The target was a lipoyl-binding domain-containing protein from the Bacteroidota/Chlorobiota group.

Target sequence: MKSYKFKVNDNGYTVNIKSHEGNIINLEVNGTSYEVKMKEDIKKTKTPTLVRAASKRPAEPLKVNPKSQKTKIVAPIPGVVLSIDVKVGDTLKVGDRMLVLEAMKMENNIVCEKAGTITAINIVVGQQVLQDELMIELE

Starting binder sequence: SPSDEAIFDNRVAKEGLIEAAKQTMERAKKDGGNARRLMREARILIDLSFNFSREIMRIKAND

Predicted starting complex, target first:
């Protein structure tokens, strides 16, 4: 069991992951239990230990640019893009708003998590995006 | 690796919360007497999932 604590609008929430077996996740939020069934199993990524962090090698054997430190901003949930507040070439700081995503009939501000310069915007206003769909790239 | 384990754990929580929110919204549609409460709960679940998404991005950036 794994337990996480967050605040949402100054209210404390405790998220407990009670179990994860195959495609079924049992979790608890402030004492309310949820059993959810995923479409697919969540698979652990096979990544070399720390090789990425310590590796300045062009370890990508195919076509990765080894000097590129691109940050990819993906959609956290399915939704529709309501507005895009940035353009290619803009330099952002942590906390700067990049776009607004409508999800579950609510507006969600997508903010910059890491300072950088916008290199690509792969979405347009009104576009429907899926969970983990690439939206913006920074470097 | 510790980073891969942390990413996996946060992804499980993120995706679980999103799915729980979807289920809660579906229940709100069927249970008119509890619709407002269930929609509020669903929004909280989504807001919580954003914390896990941010942590995943932080781990990948920082390793």
């Amino acid at each position: 069991m794994k337990s996480y604590k967050f605040k949402v609008n100054d209210n404390g929430y405790t998220v407990n992951i009670k179990s994860h077996e195959g495609n079924i996740i049992n979790l608890e939020v402030n004492g309310t239990s949820y059993e959810v069934k995923m479409k697919e199993d969540i698979k652990k990524t096979k990544t070399p230990t720390l090789v990425r962090a310590a590796s300045k090698r062009p370890a990508e054997p195919l076509k990765v640019n080894p000097k590129s430190q691109k940050t990819k901003i993906v959609a956290p949930i399915p939704g529709v893009v309501l507005s895009i507040d940035v353009k290619v070439g803009d330099t952002l700081k942590v906390g700067d708003r990049m776009l607004v995503l409508e999800a579950m009939k609510m507006e969600n501000n997508i903010v910059c998590e890491k300072a950088g310069t916008i290199t690509a915007i792969n979405i347009v206003v009104g576009q429907q995006v899926l969970q983990d769909e690439l939206m913006i790239e920074l470097e | 690796s510790p980073s891969d384990e942390a990413i996996f754990d946060n992804r499980v929580a993120k995706e679980g919360l999103i799915e729980a929110a979807k289920q809660t919204m579906e229940r709100a549609k069927k249970d008119g007497g509890n619709a407002r409460r269930l929609m509020r709960e669903a929004r909280i679940l989504i807001d919580l999932s954003f914390n896990f998404s941010r942590e995943i991005m932080r781990i990948k950036a920082n390793d």

All structures and binding effects described here were inferred by computation, and none was observed experimentally.

The first candidate changed binder Ser1 to Thr, Asp4 to Tyr and Asp47 to Leu. It scored far below the starting design, which served as the template. Asp47 had rested against target Val8, Asp4 had grazed target Thr45, and Ser1 had no lasting partner. The candidate could not be placed reliably on the target, and these modest contacts did not explain why.

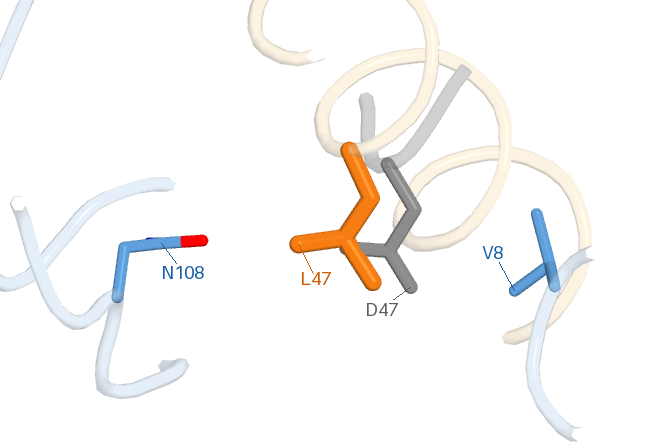
Asp47 to Leu, overlaid on the template's pose, with the old side chain in gray, the new one in orange, and target Val8 and Asn108 in blue. Here and below, any dashes link polar atoms that lie close in one sampled model; only those that persist from model to model count as bonds in the text.

Changing Glu5 to Gln, Glu15 to Trp and Lys60 to Glu made little difference in silico. Position 15 exchanged target Ile42 for Met38, another hydrophobic partner suited to an indole ring. Glu60 reached target Lys46, while position 5 still only brushed target Lys44. The template was kept.

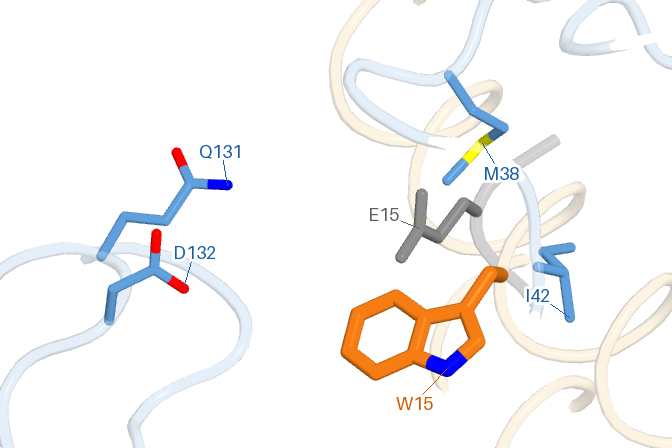
Glu15 to Trp, with target Met38, Ile42, Gln131 and Asp132.

A candidate combining Ile46 to Arg, Asp47 to Arg and Phe52 to Asp underperformed badly in silico, with no dependable binding mode. Phe52 had nestled among target Tyr4, Phe6 and Val15, and Ile46 had met target Ile77. Burying charges against such nonpolar surfaces was probably costly, although the charge reversal at position 47 may also have contributed.

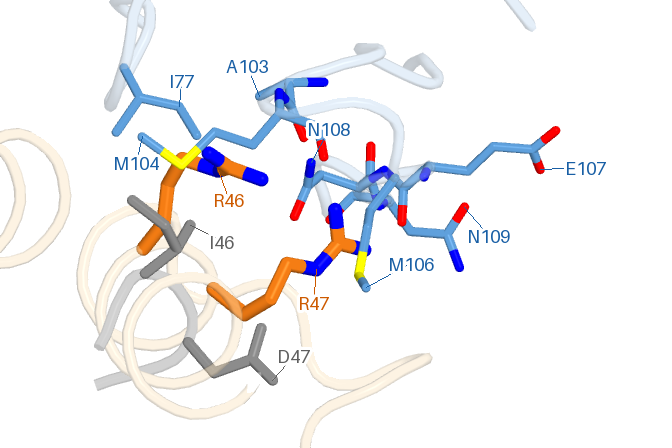
Ile46 to Arg and Asp47 to Arg, overlaid on the template's pose near target Ile77, Met104, Met106 and Asn108.

With Val12 to Ile, Ile18 to Gln and Asn51 to Lys, the binder scored level with the template, which stayed in place. Ile12 kept valine's partners, target His20, Ile25 and Ile42, suggesting room for an extra carbon. Lys51 remained on target Phe6 and hydrogen-bonded to the backbone of target Lys7. However, the binder shifted, position 18 lost its faint contacts, and binder Arg11 and Met57 left target Ile42 and Glu113, respectively.

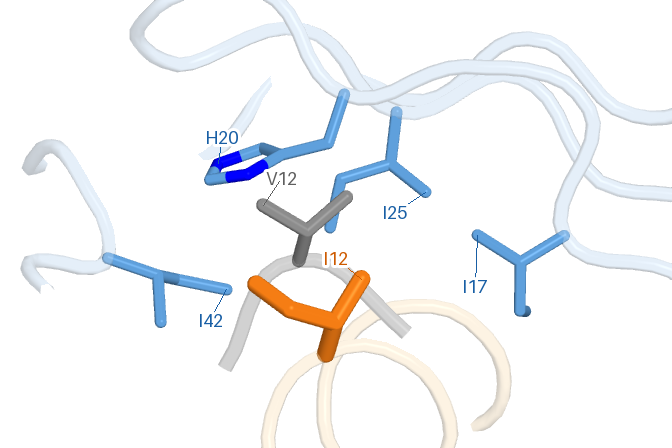
Val12 to Ile, among target Ile17, His20, Ile25 and Ile42.

Together, Ile18 to Val, Phe50 to Gln and Arg54 to Asn were expected neither to help nor to hurt, and were not retained. Phe50 had lain against target Pro76 and Asn108, and Arg54 had formed a salt bridge with target Glu113. None of the new side chains held a steady contact, so the lost interactions apparently contributed little in this template.

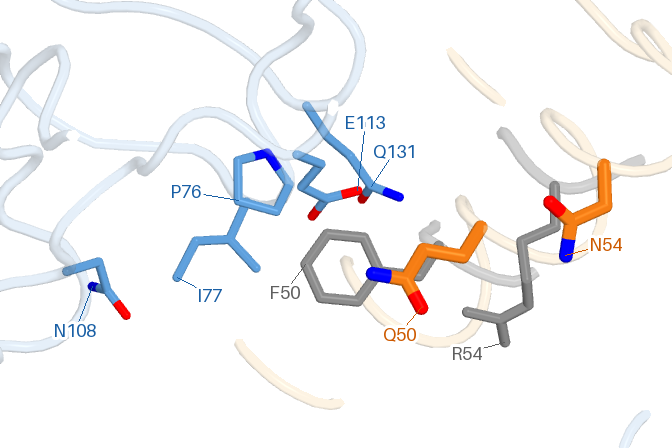
Phe50 to Gln and Arg54 to Asn, with target Pro76, Asn108 and Glu113.

The single change Glu19 to Gln scored on a par with the template and was set aside. Glutamine lay against target Met38 and Val36 as glutamate had, suggesting that this contact did not require a charge. In a shifted pose, binder Gln23 gained a hydrogen bond to the backbone of target Glu35, while binder Leu48 lost target Val29.

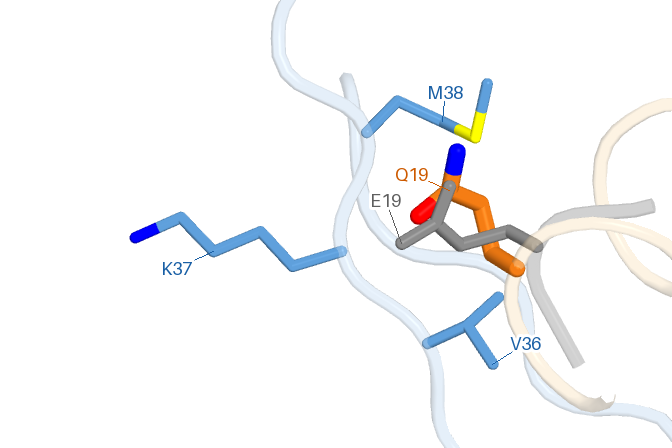
Glu19 to Gln, beside target Val36, Lys37 and Met38.

Changing Ala61 to Gly was neutral in silico. Neither residue engaged the target steadily. Glycine generally weakens helices, but it may have cost little so near the end of the second helix. The template kept its alanine.

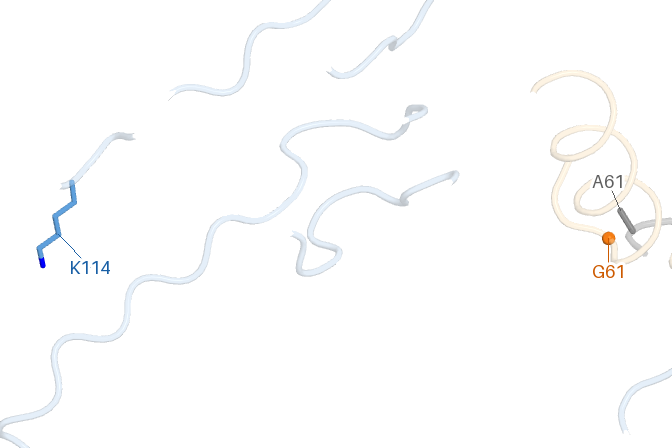
Ala61 to Gly, with target Lys114.

The next candidate carried Ala20 to Met, Ala21 to Leu and Arg54 to Met, and scored far below the template. Met20 kept target Tyr34 and added Val36, but the binder moved, its Leu17 sliding from target Val15 to Leu27. The salt bridge to target Glu113 also disappeared. Since that loss had been tolerated with Asn54, crowding by the larger residues in the first helix was a plausible cause, though no change was tested alone.

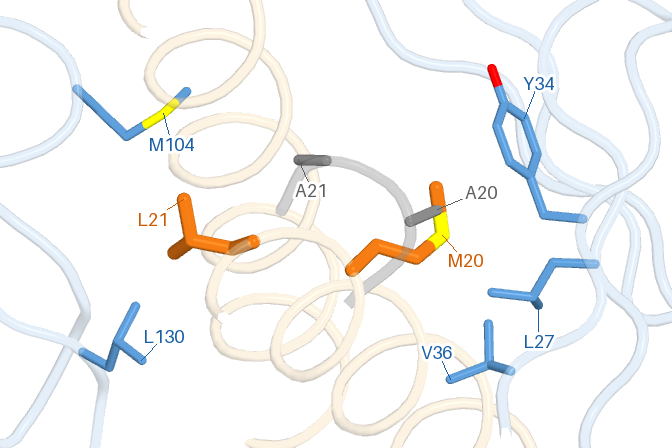
Ala20 to Met and Ala21 to Leu, with target Leu27, Tyr34, Val36 and Met104.

On its own, Leu48 to Arg was expected to hurt severely. From the second helix, leucine had reached into a hydrophobic patch formed by target Phe6, Val8, Tyr13, Val15 and Val29. With arginine, no credible complex emerged. Its charged group would probably have had to shed water without finding an acidic partner among these strand residues.

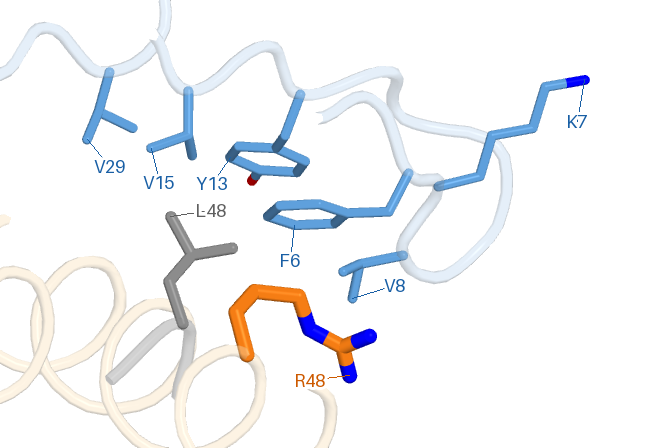
Leu48 to Arg, with target Phe6, Val8, Tyr13, Val15 and Val29.

A candidate bearing only Lys14 to Gln greatly outperformed the template in silico. Lysine, in the first helix, had found no stable partner, whereas glutamine hydrogen-bonded to the backbone of target Pro76. Nearby, binder Arg11 gained a salt bridge with target Asp132, and binder Glu15 a hydrogen bond with target Gln131. Binder Met25 also reached target Met106, although binder Ile46 and Met57 lost target Ile77 and Glu113. A neutral amide is easier to bury than lysine's charge, which may have let the helix settle against these target loops. This candidate became the template.

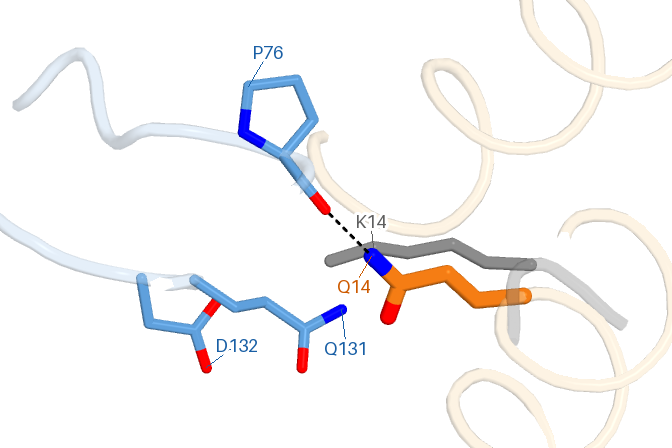
Lys14 to Gln, with target Pro76, Gln131 and Asp132.

Introducing Val12 to Phe, Leu45 to Phe and Phe50 to Tyr gave a binder that scored far below the new template and lacked a reliable pose. Val12 had fitted among target His20, Ile25 and Ile42, Leu45 against target Val29 and Tyr34, and Phe50 against target Pro76, Ile77 and Asn108. Each change enlarged an interface residue, so overfilling was a likely explanation. Position 12 had accepted isoleucine, but an aromatic ring demands considerably more space.

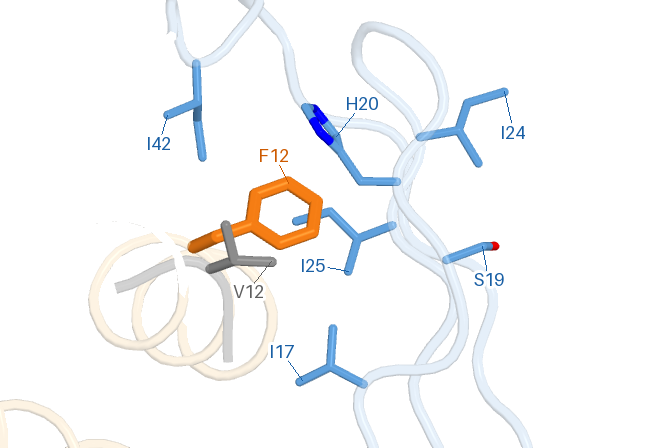
Val12 to Phe, with target Ile17, His20, Ile25 and Ile42.

Ser53 to His left the predicted standing essentially unchanged. The larger imidazole ring preserved serine's contact with target Pro76 and extended to target Val74, but the added contact brought no clear benefit, and the template was retained.

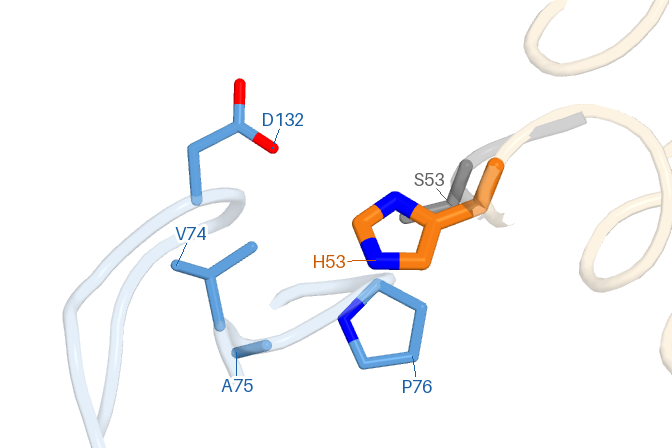
Ser53 to His, near target Val74, Ala75, Pro76 and Asp132.

When Ser1 to Asp, Ile18 to Val and Glu41 to Lys were combined, the candidate underperformed by a wide margin in silico. In this template Ile18 leaned on target Ile77 and Met104. The shorter valine held neither, and the hydrogen bond from binder Glu15 to target Gln131 vanished. Valine had been tolerated earlier, when Ile18 only skimmed the target, so the position may have gained importance alongside Gln14. Asp1 and Lys41 made only glancing contacts, but their altered charges could not be excluded as causes.

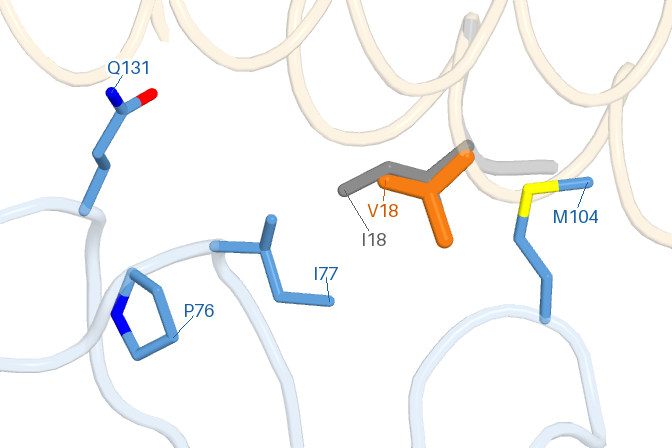
Ile18 to Val, with target Pro76, Ile77, Met104 and Gln131.

Another candidate joined Gly16 to Ala, Ser53 to His and Asp63 to Gln, and scored above the template. Where glycine had scarcely reached the target, alanine's methyl group settled against target Ile25 and Leu27, and neighboring binder Leu17 also gained target Leu27. His53 met target Val74 and Pro76, this time adding a hydrogen bond to target Asp132, while Gln63 had no steady partner. Because His53 alone had been neutral, Ala16 was a plausible contributor, both filling space and favoring a helix, but its effect was not isolated. All three changes entered the template.

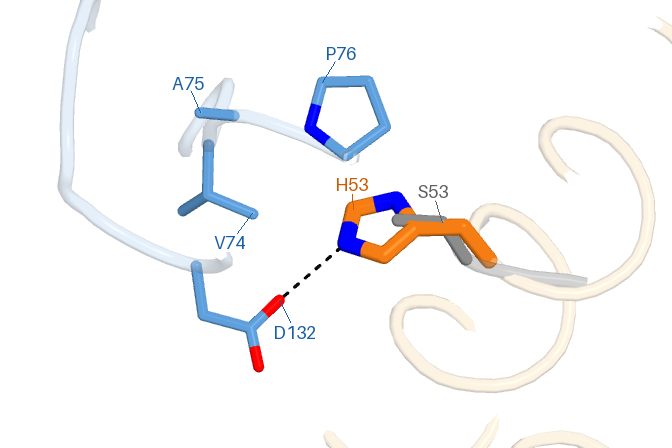
Ser53 to His, with target Val74, Ala75, Pro76 and Asp132.

The combination of Phe8 to Pro, Arg11 to Phe and Glu41 to Gln was expected to hurt greatly. Phe8 had covered target Ile42, Lys43 and Lys44; proline lost these contacts and, lacking a backbone amide hydrogen, may have disturbed the first helix. Phe11 could not replace the salt bridge to target Asp132 and only grazed target Ile42. Gln41 gave up a slight contact with target Tyr34. The damage could not be assigned to any one change.

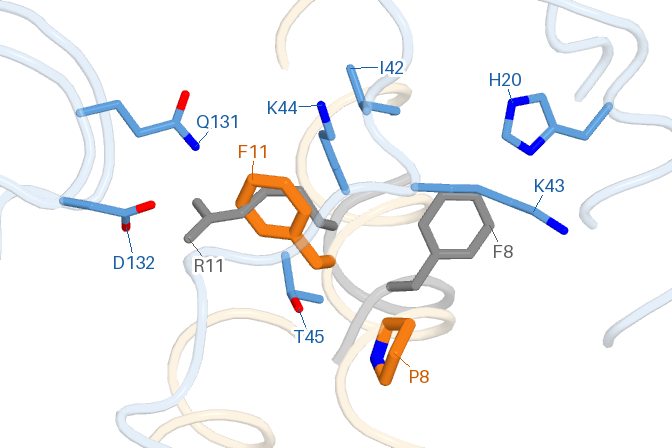
Phe8 to Pro and Arg11 to Phe, with target Ile42, Lys43, Lys44 and Asp132.

After Asn51 to Met, the binder scored about even with the template, and the change was not adopted. Methionine contacted target Phe6, as asparagine and lysine had, suggesting a position tolerant of varied chemistry. Binder Asp47 and Leu48 lost target Val8, and binder Leu17 lost target Val15, without an evident net penalty.

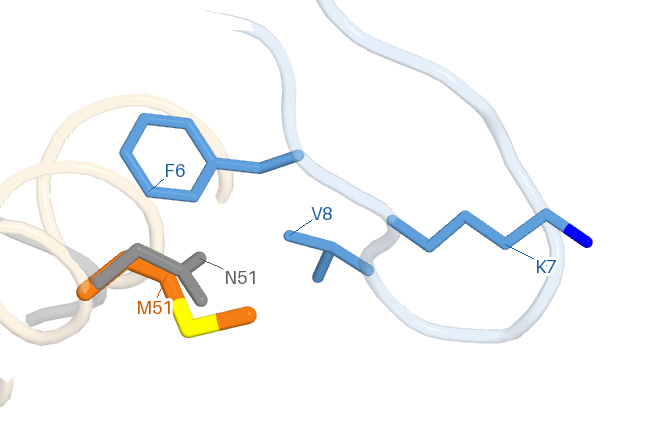
Asn51 to Met, beside target Phe6, Lys7 and Val8.

Changing Met39 to Leu had no appreciable effect in silico and left the template as it was. Methionine had only brushed target Met106, and leucine made no persistent contact, consistent with a position at the margin of the interface.

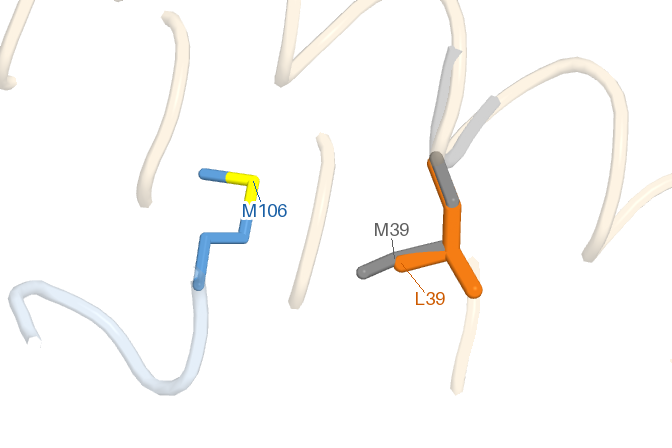
Met39 to Leu, with target Met106.

The best design overall carried Lys14 to Gln, Gly16 to Ala, Ser53 to His and Asp63 to Gln. It scored far above the starting binder, and its interface was predicted with confidence.

Final binder sequence: SPSDEAIFDNRVAQEALIEAAKQTMERAKKDGGNARRLMREARILIDLSFNFHREIMRIKANQ

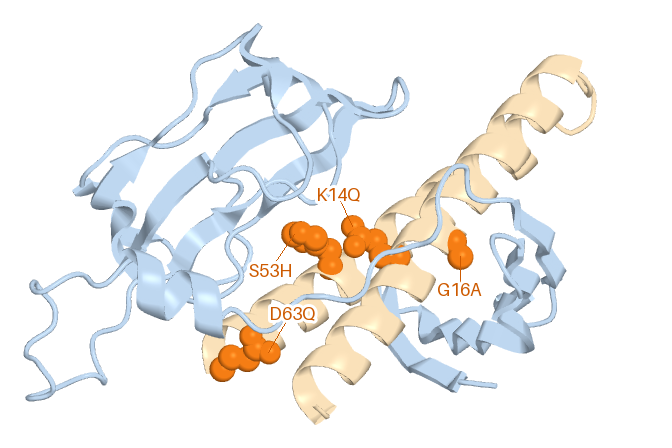
The final complex, with the target in pale blue, the binder in pale orange and the side chains that differ from the start as orange spheres.

The predictions favored a binder that presented closely fitting nonpolar side chains to the target's strands. Binder Leu48 and Phe52 covered the patch around target Phe6 and Val15, and binder Leu45 met target Val29 and Tyr34. Along the first helix, the preferred residues were compact: valine or isoleucine at position 12 and alanine at positions 16 and 20. Against the target's loops, the clearest preference was for glutamine at position 14, bonded to the backbone of target Pro76. It was accompanied by polar links from binder Arg11 and His53 to target Asp132, and by hydrophobic contacts from binder Phe8 to target Ile42 and from binder Ile18 to target Ile77 and Met104.

The predictions disfavored arginine at position 48 most directly. Evidence from combined changes also argued against charges at positions 46 and 52, replacement of binder Asp47, bulky residues at positions 12, 20, 21 and 45, proline at position 8, and loss of binder Arg11 or Ile18 once Gln14 was present. Binder positions 19, 39, 51 and 61 accepted the substitutions tried with little change in predicted binding.